# Reshaping a minibinder against D-lactate dehydratase

The starting design was an 87-residue minibinder that rested its third and fourth helices against a D-lactate dehydratase from Tuberaceae.

Target sequence: MVILFFNRFVLSRGVKIVPDVQSLDPEAQLPDLIVLPGGAPGAKTFEESDAVARLIDRARKEGVYIGAICAATKALVRFGAEGGWKARVTSHPSVQEAVVKAGWEYAQDKVVLDGKVITSRGPGTSLLFALTLVETLCGRERREEVEAPMITASEL

Starting binder: GKRLAAAAPGPDAWLDPDEMLELLEEMMEDEEFKDRAKQVKKFVKKYKKSPDKDPDDLEIIMLIVIIIVFAWYNSSDDDDDDDDDDG

A model of the two together, with the target as the first chain:
């Protein structure tokens, strides 16, 4: 299981993608990767959920990859404070101050990897973020195969 | 290999490739993300034409499409004045 909330993905033209904390069993078998997708409302939902916090705490202890993009990085700050860990991260600029105030190392890169924590900034960096997750889960050769038909002349 | 959620309930609860293309075409109407969506469209089209139809490729495509579409939908709300229930 890579992205817990994508198992209940509903995209019927303007359908809200609710962070599905109701279907989240914080004691469920851990996936290989958990991704917290962005959006300030989604990030707030993750940050306020004890079930998500417990899942992330277990994931950190078991060495599961954790991805966060955009504002969702702010939720990691809460989880890190409770779990006694920090990471080098990036985020949407709107939550940078909260991350820095919590004493985390902040980078301006489009995607930042620090051990098992992978973060990115927003929709403009989301393709690079997704390709980084593919590389992490499946290896560099696999990522290059996926990326090759996408390249037209621009850098990713 | 690591399957991206293929073990989850509803084995085709994810998008099929034609639905992915529709979402990417909708995303292409947003000028800021047109090129990203177009890049991912090329990969989806390659998968559709592949004779092998590797199920791992489908899972990778779904991971990429879901992430960029979610980031697109949600970040429109984040960067603006948060008025998007109306449109």
């Amino acid at each position: 299981m890579v992205i817990l909330f994508f198992n209940r993905f509903v995209l019927s033209r303007g359908v809200k993608i609710v962070p599905d904390v109701q279907s989240l069993d914080p004691e469920a078998q851990l996936p290989d990767l958990i991704v917290l997708p962005g959006g300030a409302p989604g990030a707030k939902t993750f940050e306020e959920s004890d079930a998500v916090a417990r899942l992330i705490d277990r994931a950190r202890k078991e060495g599961v990859y954790i991805g966060a993009i955009c504002a969702a990085t702010k939720a990691l700050v809460r989880f890190g404070a409770e779990g006694g860990w920090k990471a080098r991260v990036t985020s949407h600029p709107s939550v940078q101050e909260a991350v820095v105030k919590a004493g985390w190392e902040y980078a301006q890169d489009k995607v930042v990897l620090d051990g098992k924590v992978i973060t990115s900034r927003g929709p403009g960096t989301s393709l690079l973020f997704a390709l980084t997750l593919v590389e992490t889960l499946c290896g560099r050769e696999r990522r290059e195969e996926v990326e090759a038909p996408m390249i037209t002349a621009s850098e990713l | 290999g690591k399957r991206l959620a293929a073990a989850a309930p509803g084995p085709d609860a994810w998008l099929d490739p034609d639905e992915m293309l529709e979402l990417l075409e909708e995303m292409m109407e947003d000028e800021e993300f047109k090129d990203r969506a177009k890049q991912v469209k090329k990969f989806v089209k390659k998968y559709k034409k592949s004779p092998d139809k590797d199920p791992d490729d489908l899972e990778i495509i779904m991971l990429i499409v879901i992430i960029i579409v979610f980031a697109w939908y949600n970040s429109s709300d984040d960067d603006d004045d948060d008025d998007d229930d109306d449109g």

Helix 3 laid F33, V40 and F43 across target P123, L127 and the V146/P149/M150 patch. Helix 4 set I60, I64 and I67 against a largely hydrophobic surface around target A130 and V134, while binder D54 and D57 formed salt bridges with target R142.

All structures and binding changes here were computed predictions, not measurements. Each mutant was compared with its parent, the best design so far, and every replacement was in the binder.

## 1. Positions 9 and 77

Predicted binding after P to E at position 9 and D to E at position 77 appeared unchanged. Neither loop position held a steady target contact before or after, and the starting design remained the parent.

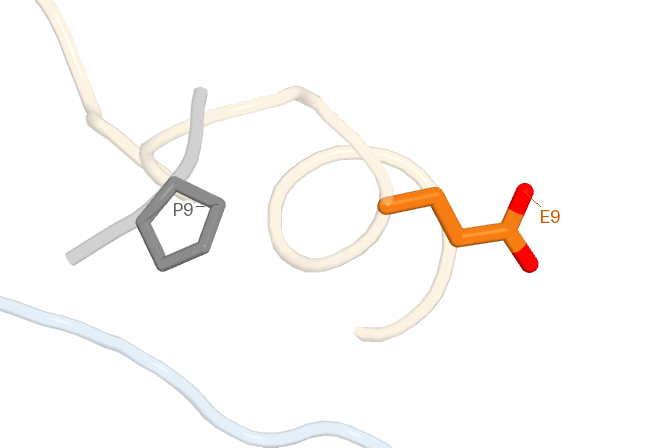
P to E at position 9, with the old binder overlaid on the new pose: old side chain gray, new orange, and no target residue (otherwise blue) close enough to draw. Dashes in these pictures mark polar contacts in a single prediction; only those that persist from model to model count as bonds in the text.

## 2. Positions 71 and 75

A to L at position 71 with S to W at position 75 weakened predicted binding. L71 left target P123 for P37, G38 and I69, while W75 kept P123 and added C70. The binder shifted, and its V40 and L63 lost target L127 and A130, respectively. The added bulk may have unseated the helices, and the pair was dropped.

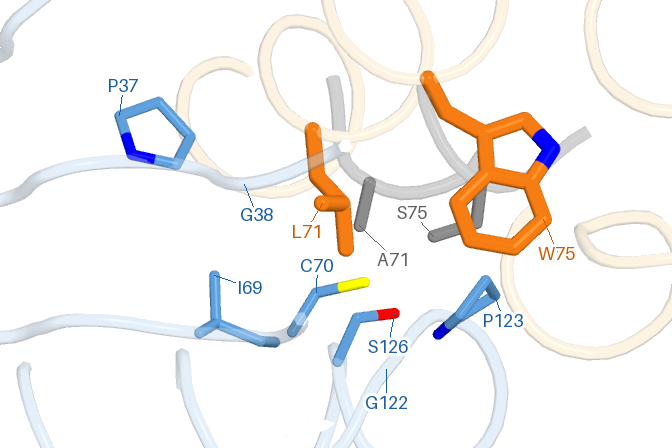
A to L at position 71 and S to W at position 75, near target P37, I69, C70 and P123.

## 3. Positions 12, 14, 71 and 74

The mutant with D to G at position 12, W to N at position 14, A to Q at position 71 and N to Q at position 74 was modelled as a stronger binder. Q71 kept target P123 and added I69 and S126, suggesting that a long polar side chain suited this partly polar site. Position 74 traded a hydrogen bond to the target's G38 backbone for packing against G39, while positions 12 and 14 had no steady contacts. This became the parent.

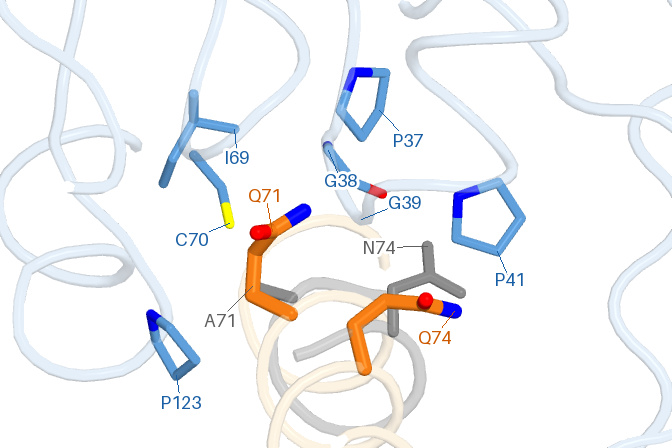
A to Q at position 71 and N to Q at position 74, near target G38, G39, I69 and P123.

## 4. Positions 36 and 68

Predicted binding after R to Q at position 36 and I to L at position 68 improved. R36 had hydrogen-bonded to the backbone of target G124; in the shifted pose, Q36 bonded to that of P123, S126 and L127. Glutamine's amide both donates and accepts hydrogen bonds, which plausibly suited the exposed backbone where a target loop becomes a helix. L68 retained target S126 and L127. Both replacements were carried forward.

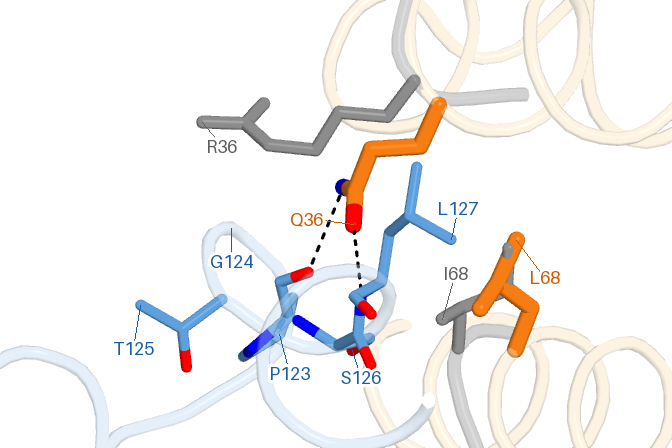
R to Q at position 36 and I to L at position 68, beside target P123 through L127.

## 5. Positions 36, 46, 63 and 74

Q to F at position 36, K to V at position 46, L to E at position 63 and Q to N at position 74 greatly weakened predicted binding. The mutant could not be placed reliably on the target and was discarded. Phenylalanine cannot make Q36's side-chain hydrogen bonds, and E63 put a charge where leucine had met nonpolar target F6 and A130. Either could have been costly.

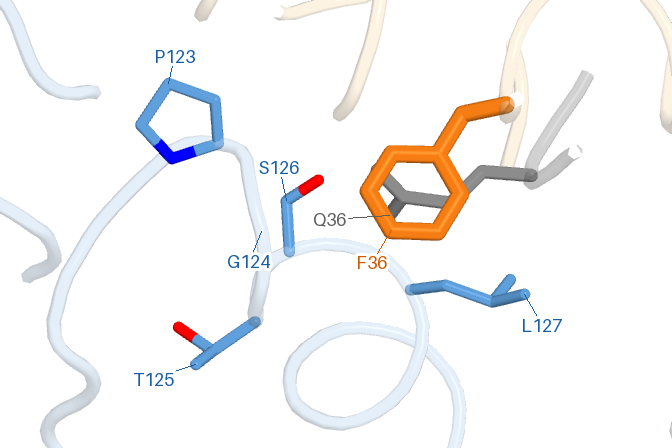
Q to F at position 36, with target P123 through L127.

## 6. Positions 39, 43 and 49

Modelled with the target, the mutant carrying Q to K at position 39, F to L at position 43 and K to A at position 49 seemed a stronger binder. K39 kept target M150 and added L127, probably using the hydrocarbon stretch of lysine. The smaller L43 held target V146 and M150 but released P149, and position 49 had no steady contact either way. All three were kept, although binder D54 lost its salt bridge to target R142.

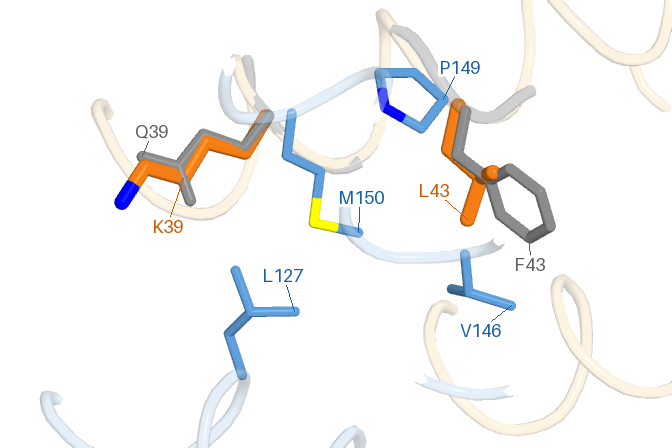
F to L at position 43 and Q to K at position 39, near target L127, V146, P149 and M150.

## 7. Positions 12, 33, 42 and 74

Computed binding after G to Y at position 12, F to I at position 33, K to L at position 42 and Q to T at position 74 was about the same. Y12 only grazed the target, and I33 loosened from target P123. Position 42 moved from target P149 to M150, and position 74 from G38 to G39. These exchanges may have balanced out, and the parent stayed.

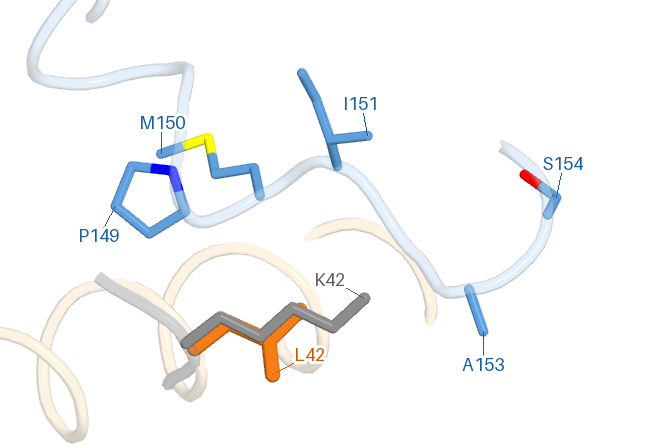
K to L at position 42, near target P149, M150 and A153.

## 8. Positions 4 and 79

L to R at position 4 with D to N at position 79 left predicted binding essentially unchanged. Binder position 4 lost its contact with target M1, apparently a dispensable one, and position 79 remained free. Neither replacement was kept.

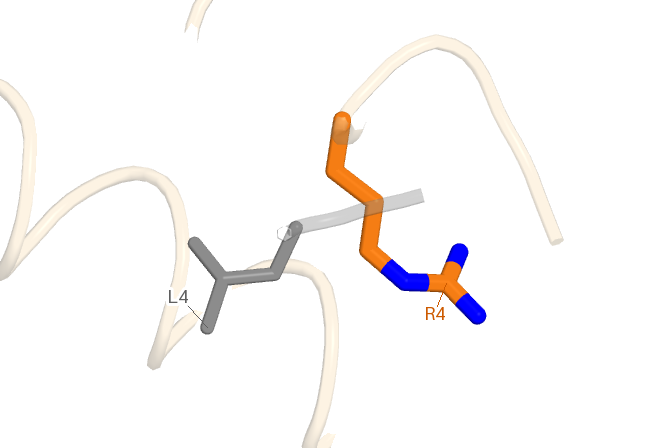
L to R at position 4, with the old binder overlaid on the new pose and no target residue close enough to draw.

## 9. Positions 46, 57, 59 and 70

The mutant with K to R at position 46, D to N at position 57, E to R at position 59 and F to I at position 70 was modelled as binding much like the parent, which stayed. N57 lost the salt bridge to target R142, and R59 lost hydrogen bonds to the target backbone at R13 and V15. Perhaps in compensation, R46 bonded to the backbone of target E145 and I70 added target L4.

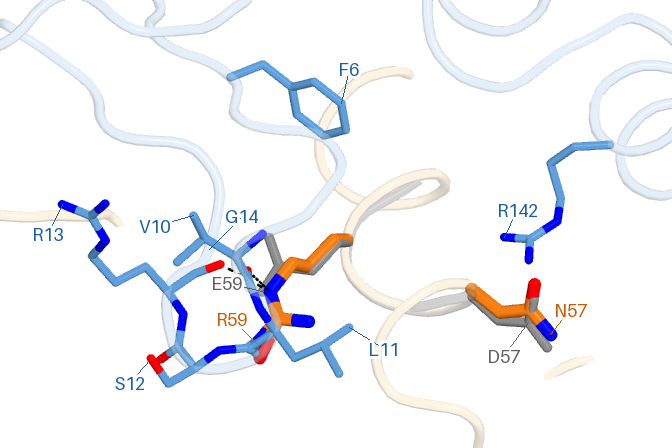
E to R at position 59 and D to N at position 57, near target F6, L11, R13 and R142.

## 10. Positions 33, 38 and 64

Predicted binding after F to H at position 33, K to H at position 38 and I to L at position 64 was reduced. The more polar H33 still met target P123, and H38 only brushed target E155. L64 kept target A130 but exchanged V134 for L131, while binder V40 lost target L127. Leucine's different branching may have disturbed the fit, though its effect was not isolated. The mutant was dropped.

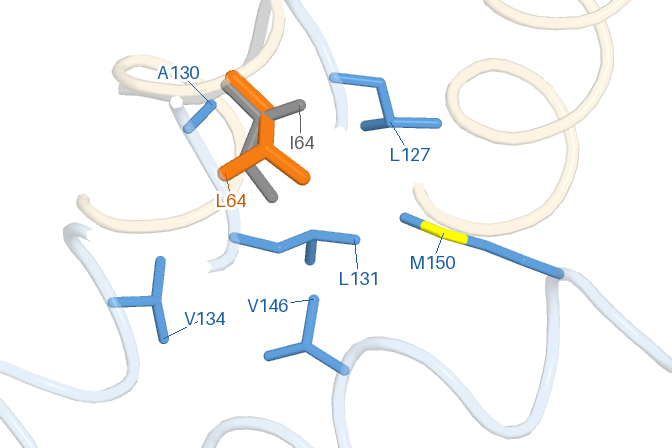
I to L at position 64, near target A130, L131 and V134.

## 11. Positions 42, 59, 71 and 74

K to A at position 42, E to A at position 59, Q to E at position 71 and Q to D at position 74 left predicted binding about level. E71, similar in shape to glutamine, preserved contacts with target G38, I69 and S126, and A42 still met target P149. A59 lost glutamate's hydrogen bonds, while D74 gained a bond to the target's G39 backbone. The parent was retained.

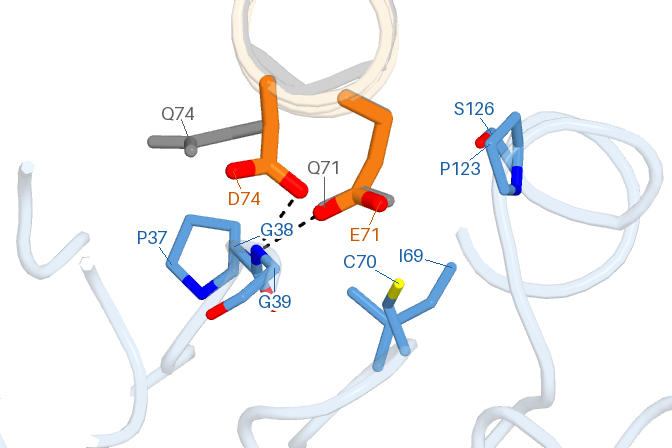
Q to E at position 71 and Q to D at position 74, near target G38, G39, I69 and S126.

## 12. Positions 60 and 66

In the modelled complex, the mutant with I to V at position 60 and I to A at position 66 seemed no different as a binder. V60 held target V134 but no longer reached C138, R142 or V146, and A66 kept target L4 but lost I17. Binder D56 gained a backbone hydrogen bond with target R142. The trimming appeared tolerable but was not kept.

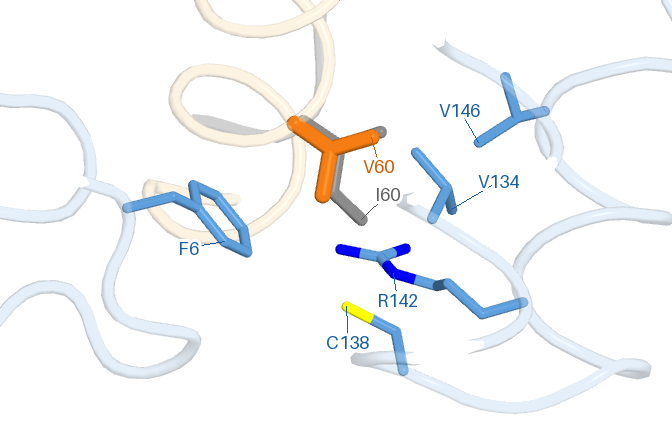
I to V at position 60, near target V134, C138, R142 and V146.

## 13. Positions 56, 59 and 79

Predicted binding after D to E at position 56, E to A at position 59 and D to A at position 79 hardly moved. The longer E56 formed salt bridges with target R8 and R142, A59 gave up hydrogen bonds to target R13 and V15, and position 79 stayed free. Salt bridges near solvent often yield little because water competes for the charges, which may have applied here. The parent stayed.

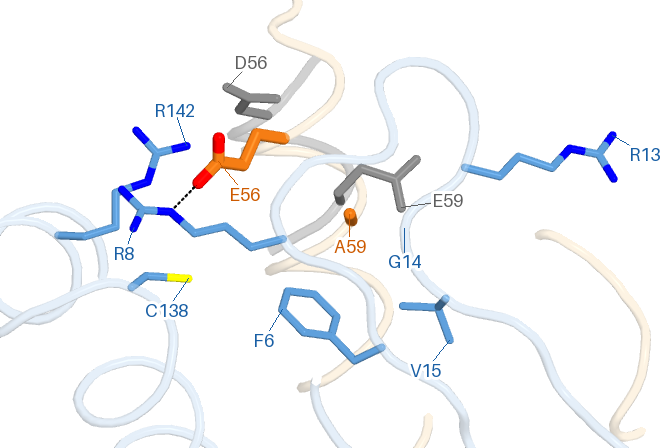
E to A at position 59 and D to E at position 56, near target R8, R13, V15 and R142.

## 14. Positions 32, 43 and 63

E to I at position 32, L to W at position 43 and L to V at position 63 weakened predicted binding. I32 and V63 kept target P123 and F6, respectively. W43 added target P149, which binder K42 lost as the pose shifted. Tryptophan may have crowded this patch, but the contacts gave no clear explanation. None was carried forward.

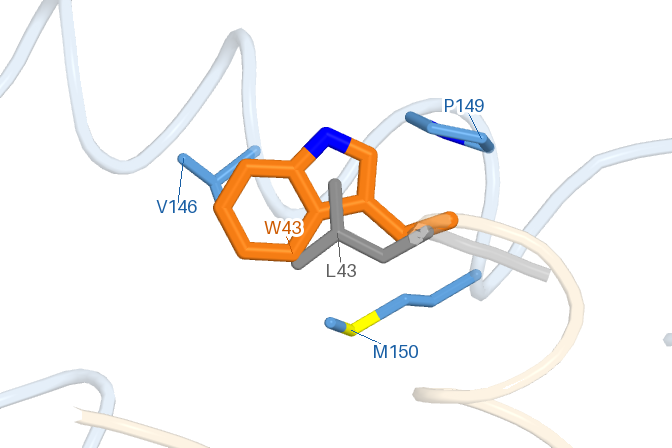
L to W at position 43, near target V146, P149 and M150.

## 15. Positions 14, 42 and 79

The mutant with N to E at position 14, K to Q at position 42 and D to V at position 79 was modelled as a comparable binder. Despite their opposite charges, E14 only skimmed target R13, which N14 had rested against. Q42 added target A153 alongside P149, and V79 found no steady partner. The parent was kept.

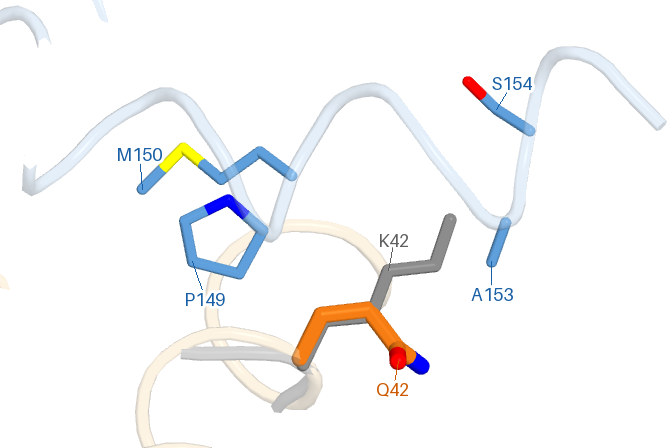
K to Q at position 42, near target P149, M150 and A153.

## 16. Positions 4 and 42

Computed binding after L to M at position 4 and K to G at position 42 appeared unchanged. Binder M4 lost target M1, and G42 nearly let go of target P149, suggesting that lysine's side chain contributed little here. Neither replacement was adopted.

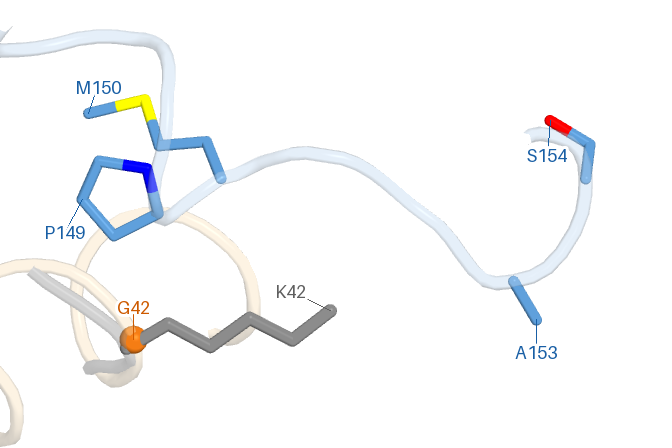
K to G at position 42, near target P149, M150 and A153.

## 17. Positions 42, 43, 64 and 68

K to Y at position 42, L to M at position 43, I to S at position 64 and L to F at position 68 sharply weakened predicted binding. Y42 added target T152 and A153, and M43 kept leucine's partners. However, the small, polar S64 lost target V134 and scarcely reached A130, while the bulky F68 lost target L127 and only grazed S126. Binder Q36 also lost its hydrogen bonds to target S126 and L127. Disrupted central packing was the likely cause, and the mutant was discarded.

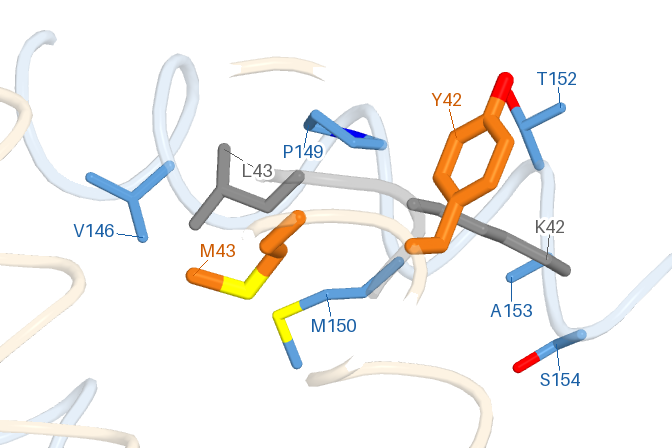
K to Y at position 42 and L to M at position 43, near target V146, P149, M150 and A153.

## What this target wants from a binder

The best design was mutant 6, which also inherited the replacements of mutants 3 and 4. It was predicted to bind far better than the start, with a confidently modelled interface.

Final binder: GKRLAAAAPGPGANLDPDEMLELLEEMMEDEEFKDQAKKVKKLVKKYKASPDKDPDDLEIIMLIVIILVFQWYQSSDDDDDDDDDDG

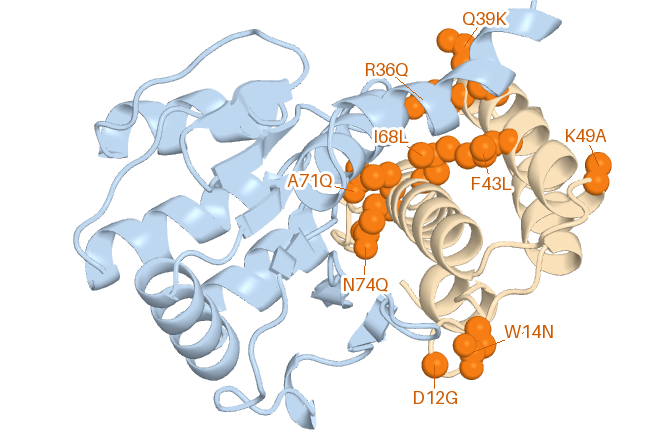
The final complex, with the target pale blue, the binder pale orange and side chains that differ from the start as orange spheres.

The predictions favored an aliphatic core: binder I64 against target A130 and V134, L68 and V40 against target L127, L63 against target F6, and L43 against target V146 and M150, with binder K39 alongside. They also favored polar side chains able to reach target backbone, namely Q36 at target P123, S126 and L127, and Q71 (or glutamate) at target G38. Because replacements came in groups, these individual roles remain inferences.

Binder positions 4, 42, 59 and 79 were permissive, and extra salt bridges brought no evident gain. The predictions disfavored combinations that put polar or charged residues at 63 or 64, altered the branching there, or introduced bulky aromatics at 36, 43, 68 or 75.